# Fitting a nanobody to the helices of prephenate dehydrogenase

A single tyrosine stands out among the leucines, lysines and glutamates of a mostly helical patch on prephenate dehydrogenase from Celerinatantimonas. That patch is our site, and the binder is a 117-residue nanobody. All structures and binding effects here are model predictions, not experimental findings.

Target sequence, possibly one domain of the enzyme: MNQEKVIEQLKINIKAIYHKAVDADKVISAQQADGLGQFDKIFVNDSPFSTEADHFLPYVEELANDLLRLQQCEDEQDFKKVLETLVVKIELAHKTLASFKQLLG

Starting nanobody: QVQLVESGGGLVQPGGSLRLSCAASRSLSSSDMMGWYRQAPGKERESVASHIGPYYPRYADSVKGRFTISRDNAKNTVYLQMNSLKPEDTAVYYCTTIDFETQEASWGQGTQVTVSS

Co-folded model of the target and the binder:
Amino acid sequence: MNQEKVIEQLKINIKAIYHKAVDADKVISAQQADGLGQFDKIFVNDSPFSTEADHFLPYVEELANDLLRLQQCEDEQDFKKVLETLVVKIELAHKTLASFKQLLG
Amino acid sequence: QVQLVESGGGLVQPGGSLRLSCAASRSLSSSDMMGWYRQAPGKERESVASHIGPYYPRYADSVKGRFTISRDNAKNTVYLQMNSLKPEDTAVYYCTTIDFETQEASWGQGTQVTVSS
């Protein structure tokens, strides 16, 4: 019943994360090209993401795939399970991108 | 709206190769994620390979080292090169795009790949 509203809010959130990730990745790529600043992975500790990358956009790709999977769920229990994990990933992505922007600041 | 048409599926023996093609009705930009999904009988549709922007392609663990996604921008065509095929790869393969500006997906109708002796 509320699934359509939830999906729309998730689209809004992932779109915002995408824009921030594009900006952050431009900076990361420029630093790598100059041999300045280097790190192996965005998340060094346990994270809910399956992705391990040194740029943000691959993580947004995982979020987009998770949203697509959520929209394919026919069972309410499956929907809730996928949603719970997706929300945690979105929150972490927002926090990490905000911290990254602060460091550039 | 993007229209996607897959081709190149078929029957192949284990250890064989196939190349799937996906023709897009318009040019795709760096904000479009290109992907291949598959669905085996009785299973959920799963991501196989995807690619966005200038980054390395990403693959499901079950196909790493065997499958390669690529793109021909002049032909607006995405490819999936599938090598060392196994019976477990039997599925309908779908080409997909996701517009990251809207999070809207487009799907092809699918092409059957059957790996059987």

Numbering runs sequentially along each chain, without an antibody scheme. The nanobody's CDR3 initially lies around the target's Tyr18, CDR1 and CDR2 meet the target's Glu61, and the framework reaches the target's Leu68. Each mutant is built on the best design so far and compared with it.

## 1. Met33Leu

The nanobody's Met33, in CDR1, rests against the target's Glu61. With leucine here, predicted affinity decreases, and methionine stays. The mutant has no reliable modelled pose, so we can only infer that leucine's branched end fits this spot less well than a flexible chain.

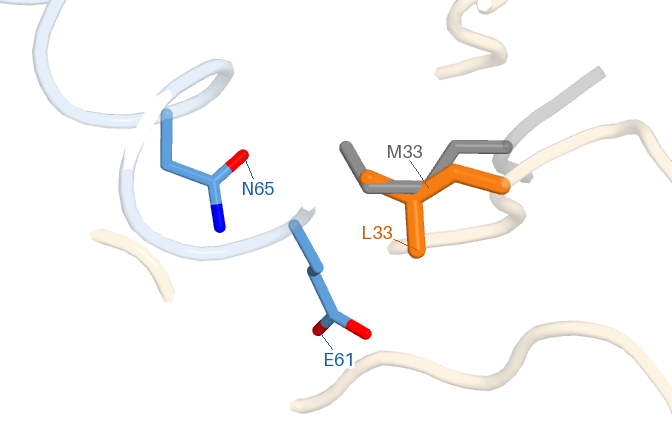
Met33Leu near the target's Glu61 and Asn65, with the old side chain gray, the new one orange and target residues blue. These views use one predicted model apiece and draw its polar contacts as dashes; the text follows the consensus of the predictions, so the two can differ.

## 2. Phe100His

Phe100, in CDR3, nestles among the target's Tyr18, Val60, Glu61 and Ala64. Histidine is expected to reduce affinity greatly and is dropped. No dependable pose emerges, but a polar ring is plausibly a poor partner for this largely nonpolar patch.

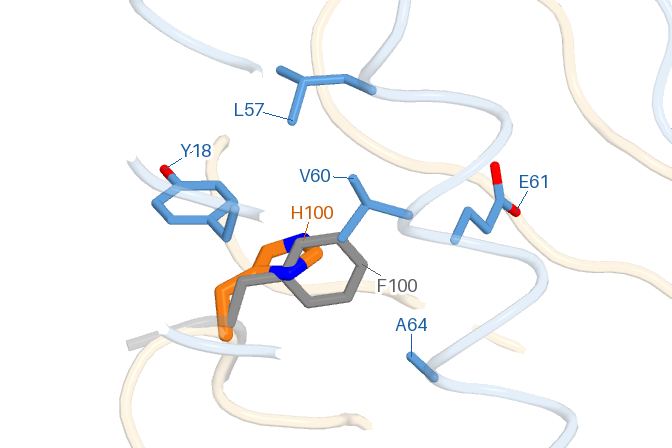
Phe100His with the target's Tyr18, Leu57, Val60, Glu61 and Ala64.

## 3. Phe100Glu

Glutamate now replaces the same ring between the target's Tyr18, Val60, Glu61 and Ala64. Predicted binding is reduced, so phenylalanine remains. The pose is again uncertain. Burying a carboxylate is usually costly, and this one could also be repelled by the target's Glu61.

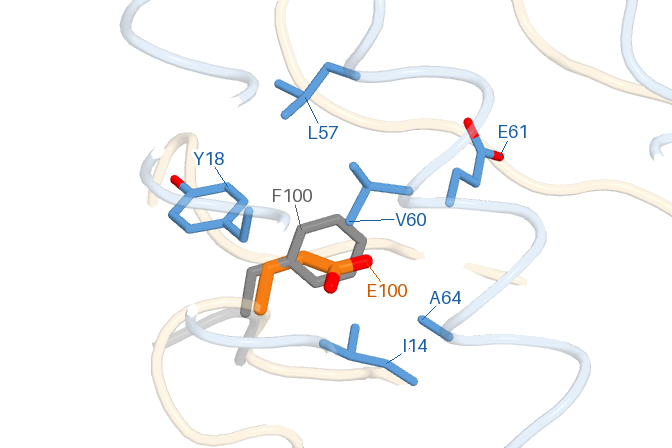
Phe100Glu amid the target's Ile14, Tyr18, Val60, Glu61 and Ala64.

## 4. Glu101Asp

CDR3's Glu101 hydrogen-bonds to the target's His19, and aspartate offers the same charge on a shorter chain. Predicted binding is essentially unchanged, and glutamate is retained. Aspartate only grazes the target's Lys15, Tyr18 and His19, which suggests the original hydrogen bond contributes little.

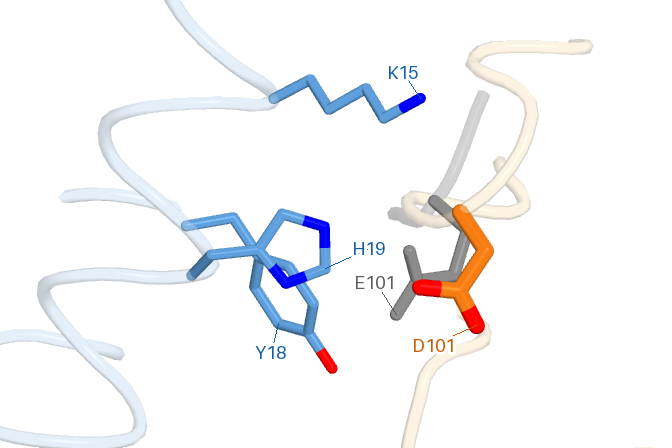
Glu101Asp beside the target's Lys15, Tyr18 and His19.

## 5. Met33Pro

Proline takes the place of the CDR1 methionine that leans on the target's Glu61. Predicted affinity increases, making this the best design so far.

Proline keeps that contact. Elsewhere, the nanobody's Glu101 gains a salt bridge to the target's Lys15, and its Gln103 reaches the target's Leu67, while its Arg58 loses contact with Glu61 and a hydrogen bond to the target's Thr51. Unlike leucine, proline is compact and restrains the backbone, which may help the loops settle.

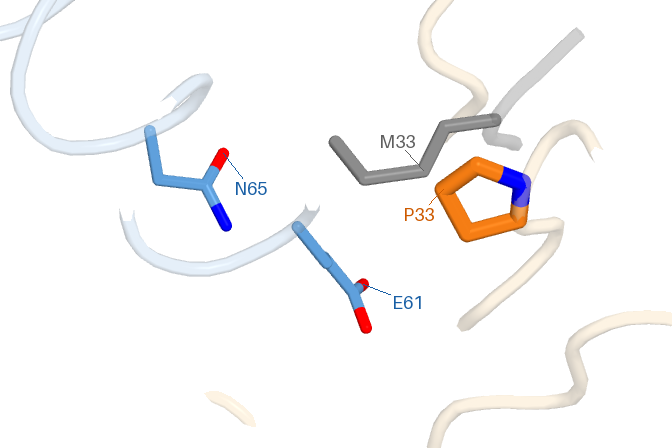
Met33Pro next to the target's Glu61 and Asn65.

## 6. Arg58His

In the current model, CDR2's Arg58 lies against the target's Pro58. Histidine lowers predicted affinity and is set aside. It merely brushes the target's Glu61. Being shorter and mostly neutral, it probably serves this acidic neighborhood less well than arginine.

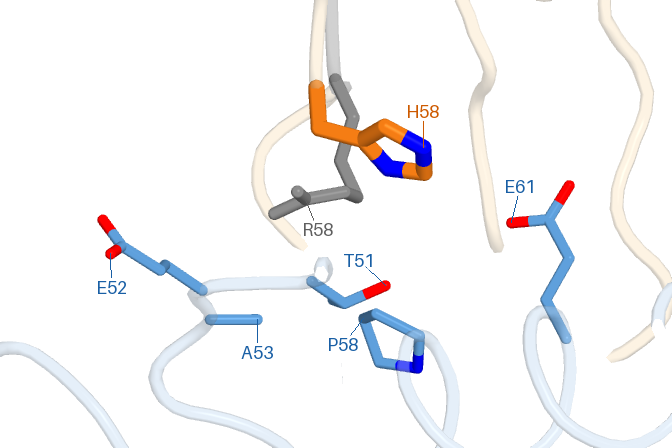
Arg58His with the target's Thr51, Glu52, Pro58 and Glu61.

## 7. Phe100Met

Methionine replaces the CDR3 phenylalanine, which now touches the target's Tyr18, Leu57, Val60, Glu61 and Ala64. Predicted binding is improved, and the mutation joins Pro33 in the best design so far.

Methionine holds on to Tyr18, Val60 and Ala64 while letting go of Leu57 and Glu61 in this model. Fit may matter more than coverage: the new chain is nonpolar, unlike histidine or glutamate, and bends where a ring cannot.

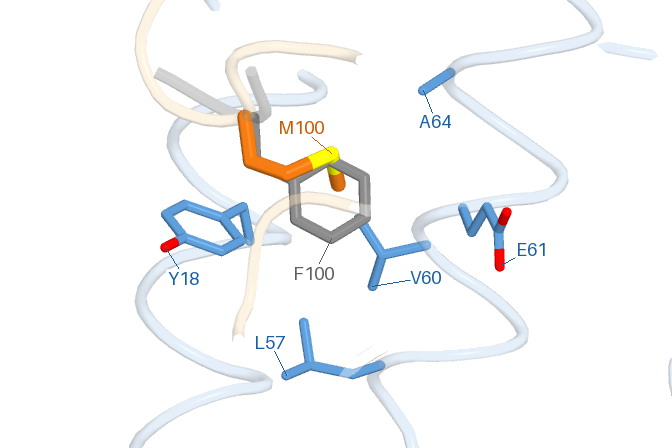
Phe100Met among the target's Tyr18, Leu57, Val60, Glu61 and Ala64.

## 8. Ala105Asp

Ala105, late in CDR3, sets its methyl group against the target's Leu68. With aspartate, predicted affinity decreases sharply, so alanine stays. The contact survives, but it now puts a charge against a leucine, likely giving up favorable interactions with water for nothing in return.

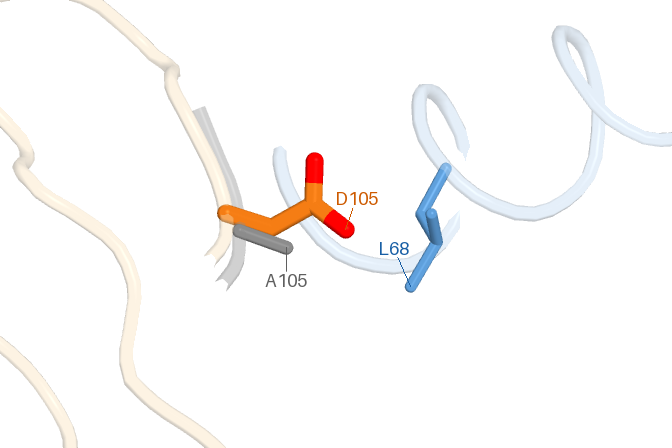
Ala105Asp against the target's Leu68.

## 9. Gln103Met

CDR3's Gln103 stretches along the target's Lys11, Ile14 and Leu67. Methionine is expected to reduce affinity and is not kept. It touches the same residues, so the contacts leave the result unexplained. Perhaps a polar tip is more comfortable beside the lysine.

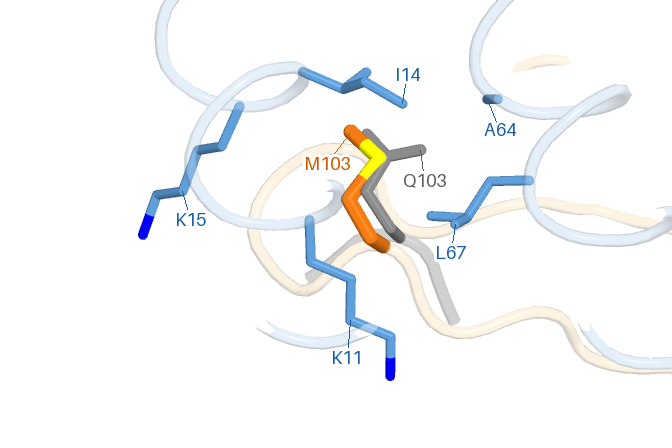
Gln103Met alongside the target's Lys11, Ile14 and Leu67.

## 10. Arg58Tyr

The flexible Arg58 of CDR2 is now modelled in a salt bridge with the target's Glu61. Tyrosine greatly reduces predicted binding, and arginine keeps its place. The ring finds no lasting contact with the target. As with histidine, the loss of a long, positively charged side chain is the likely cause.

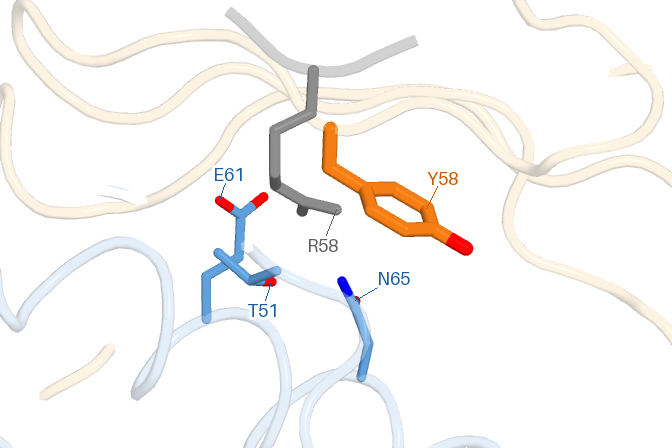
Arg58Tyr near the target's Thr51, Glu61 and Asn65.

## 11. Ile98Trp

Ile98, in CDR3, sits against the target's Ala64 and Leu68. Predicted affinity falls steeply with tryptophan, which is discarded. The mutant cannot be placed with confidence, though a bulky double ring may simply be too much for the space against this helix.

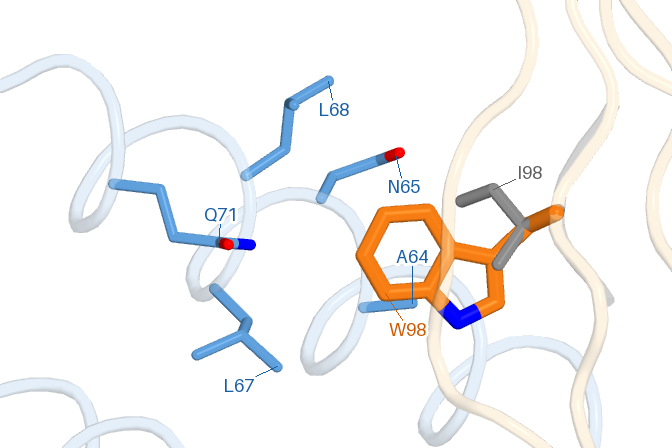
Ile98Trp with the target's Ala64, Asn65, Leu67 and Leu68.

## 12. Met100Tyr

Tyrosine replaces the CDR3 methionine lying among the target's Tyr18, Val60 and Ala64. Predicted binding is strongly reduced, so methionine stays.

Tyrosine keeps those contacts, adds the target's Glu61 and even hydrogen-bonds to its backbone. That bond may not repay the cost of fitting a rigid ring and burying a hydroxyl, consistent with the other polar residues tried here.

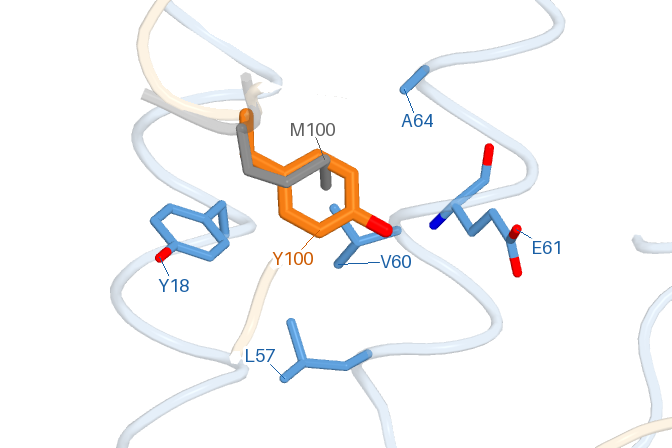
Met100Tyr amid the target's Tyr18, Leu57, Val60, Glu61 and Ala64.

## 13. Ile52Gly

CDR2's Ile52 touches the target's Leu57, and glycine removes its side chain entirely. The mutation is expected to enhance affinity and becomes part of the best design so far.

Glycine itself only skims the target's Glu61. Farther away, the nanobody's framework Tyr37 gains contact with the target's Leu68 and Gln72 and a hydrogen bond to the backbone of its Arg69. The nanobody's Ser31, Ser50 and Tyr55 give up interactions with the target's Tyr18, Glu61 and Asp25, respectively. Less bulk or a freer backbone may let the framework sit closer.

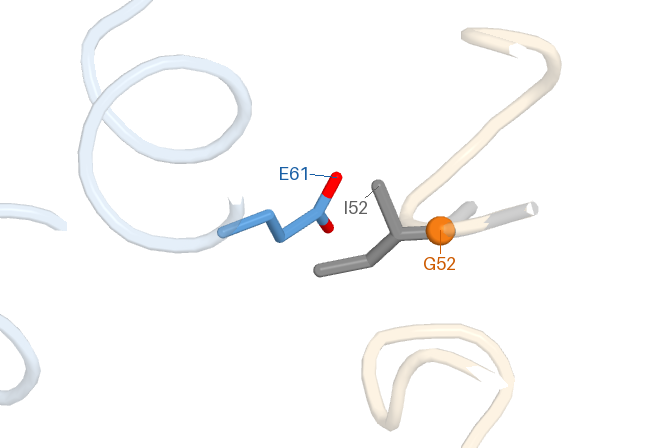
Ile52Gly near the target's Glu61, with the old binder laid onto the new pose.

## 14. Ala105Ile

Isoleucine enlarges the CDR3 alanine facing the target's Leu68. Predicted affinity decreases markedly, and alanine is retained.

Isoleucine still touches Leu68, but the pose shifts. The nanobody's Tyr37 loses its hold on the target's Arg69 and Gln72, and its Glu44 loses a hydrogen bond to the backbone of the target's Glu74. With both aspartate and isoleucine disfavored, this position seems to need a small side chain.

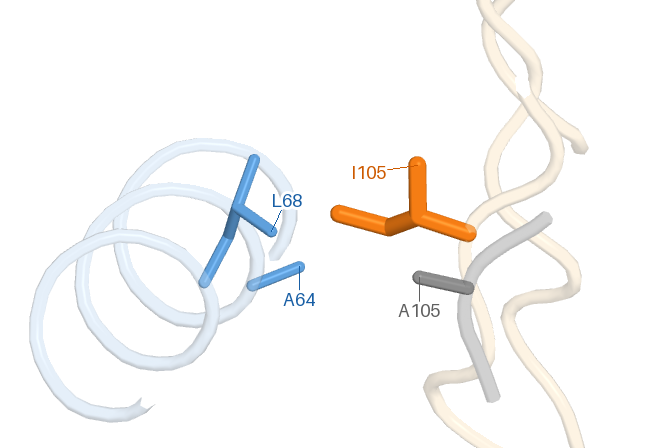
Ala105Ile beside the target's Ala64 and Leu68.

## 15. Ile98Met

CDR3's Ile98 now contacts the target's Ala64, Asn65 and Leu68. Methionine is expected to reduce affinity substantially and is not carried forward.

It keeps Ala64 and Leu68 but misses Asn65, and the framework's links to the target's Arg69, Gln72 and Glu74 disappear. Taken with the tryptophan result, this suggests that isoleucine's compact, branched shape matters beyond its hydrophobicity.

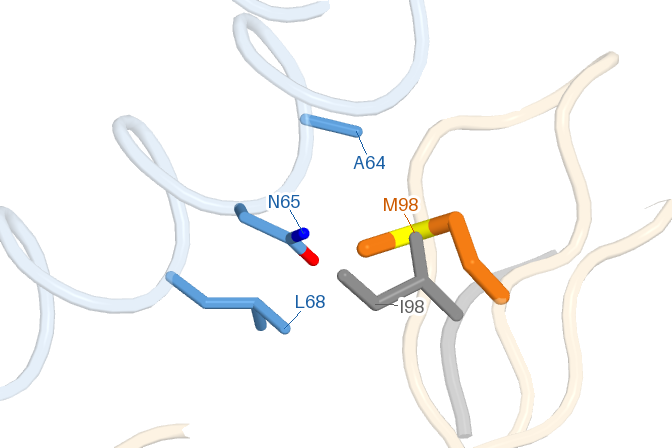
Ile98Met against the target's Ala64, Asn65 and Leu68.

## 16. Gln103Phe

Phenylalanine replaces CDR3's Gln103, here in contact with the target's Lys11 and Ile14. Predicted binding is greatly reduced, so glutamine remains.

The ring spreads onto the target's Lys15, Ala64 and Leu67 as well, but the nanobody's Tyr37 loses the target's Leu68, Arg69 and Gln72. Bulk may tip the framework away. Since methionine was also disfavored, glutamine's polarity may count too.

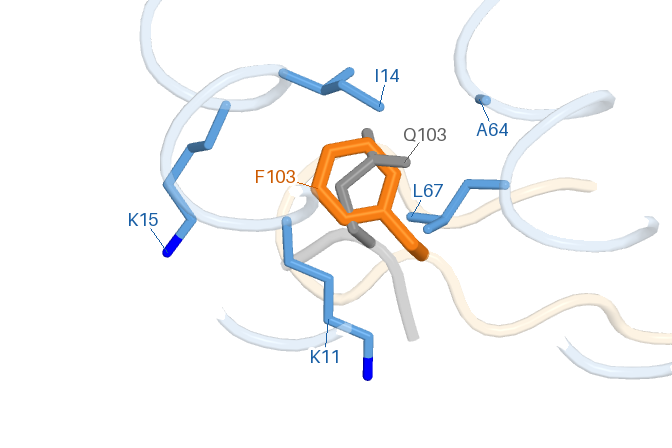
Gln103Phe with the target's Lys11, Ile14, Lys15, Ala64 and Leu67.

## What this target wants

The best design overall is Met33Pro + Ile52Gly + Phe100Met, with a confidently modelled interface and much higher predicted affinity than the start.

Final nanobody: QVQLVESGGGLVQPGGSLRLSCAASRSLSSSDPMGWYRQAPGKERESVASHGGPYYPRYADSVKGRFTISRDNAKNTVYLQMNSLKPEDTAVYYCTTIDMETQEASWGQGTQVTVSS

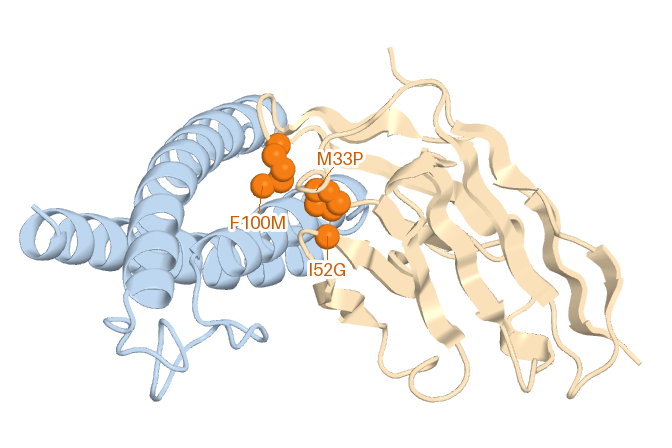
The final complex, with the target pale blue, the nanobody pale orange and side chains that differ from the start as orange spheres.

The predictions favor a snug nonpolar center in CDR3: flexible Met100 among the target's Tyr18, Val60 and Ala64, branched Ile98 against its Ala64 and Leu68, and small Ala105 beside that leucine. At the rim, they favor polar Gln103 by the target's Lys11 and long, positive Arg58 near its Thr51 and Glu61. Nanobody position 101 accepts either acidic residue.

Compact residues do best at nanobody positions 33 and 52, with proline and glycine respectively. The final model also has the framework's Tyr37 and Trp107 against the target's Leu68 and Gln72, and CDR3's Glu104 in a salt bridge with the target's Lys11, although these nanobody positions were never varied.

The predictions argue against polar or charged groups at nanobody position 100, rings at 58, hydrophobic replacements at 103, and anything larger at 98 or 105. On this surface, extra local contact appears to be a poor trade if it draws the framework away from the helix.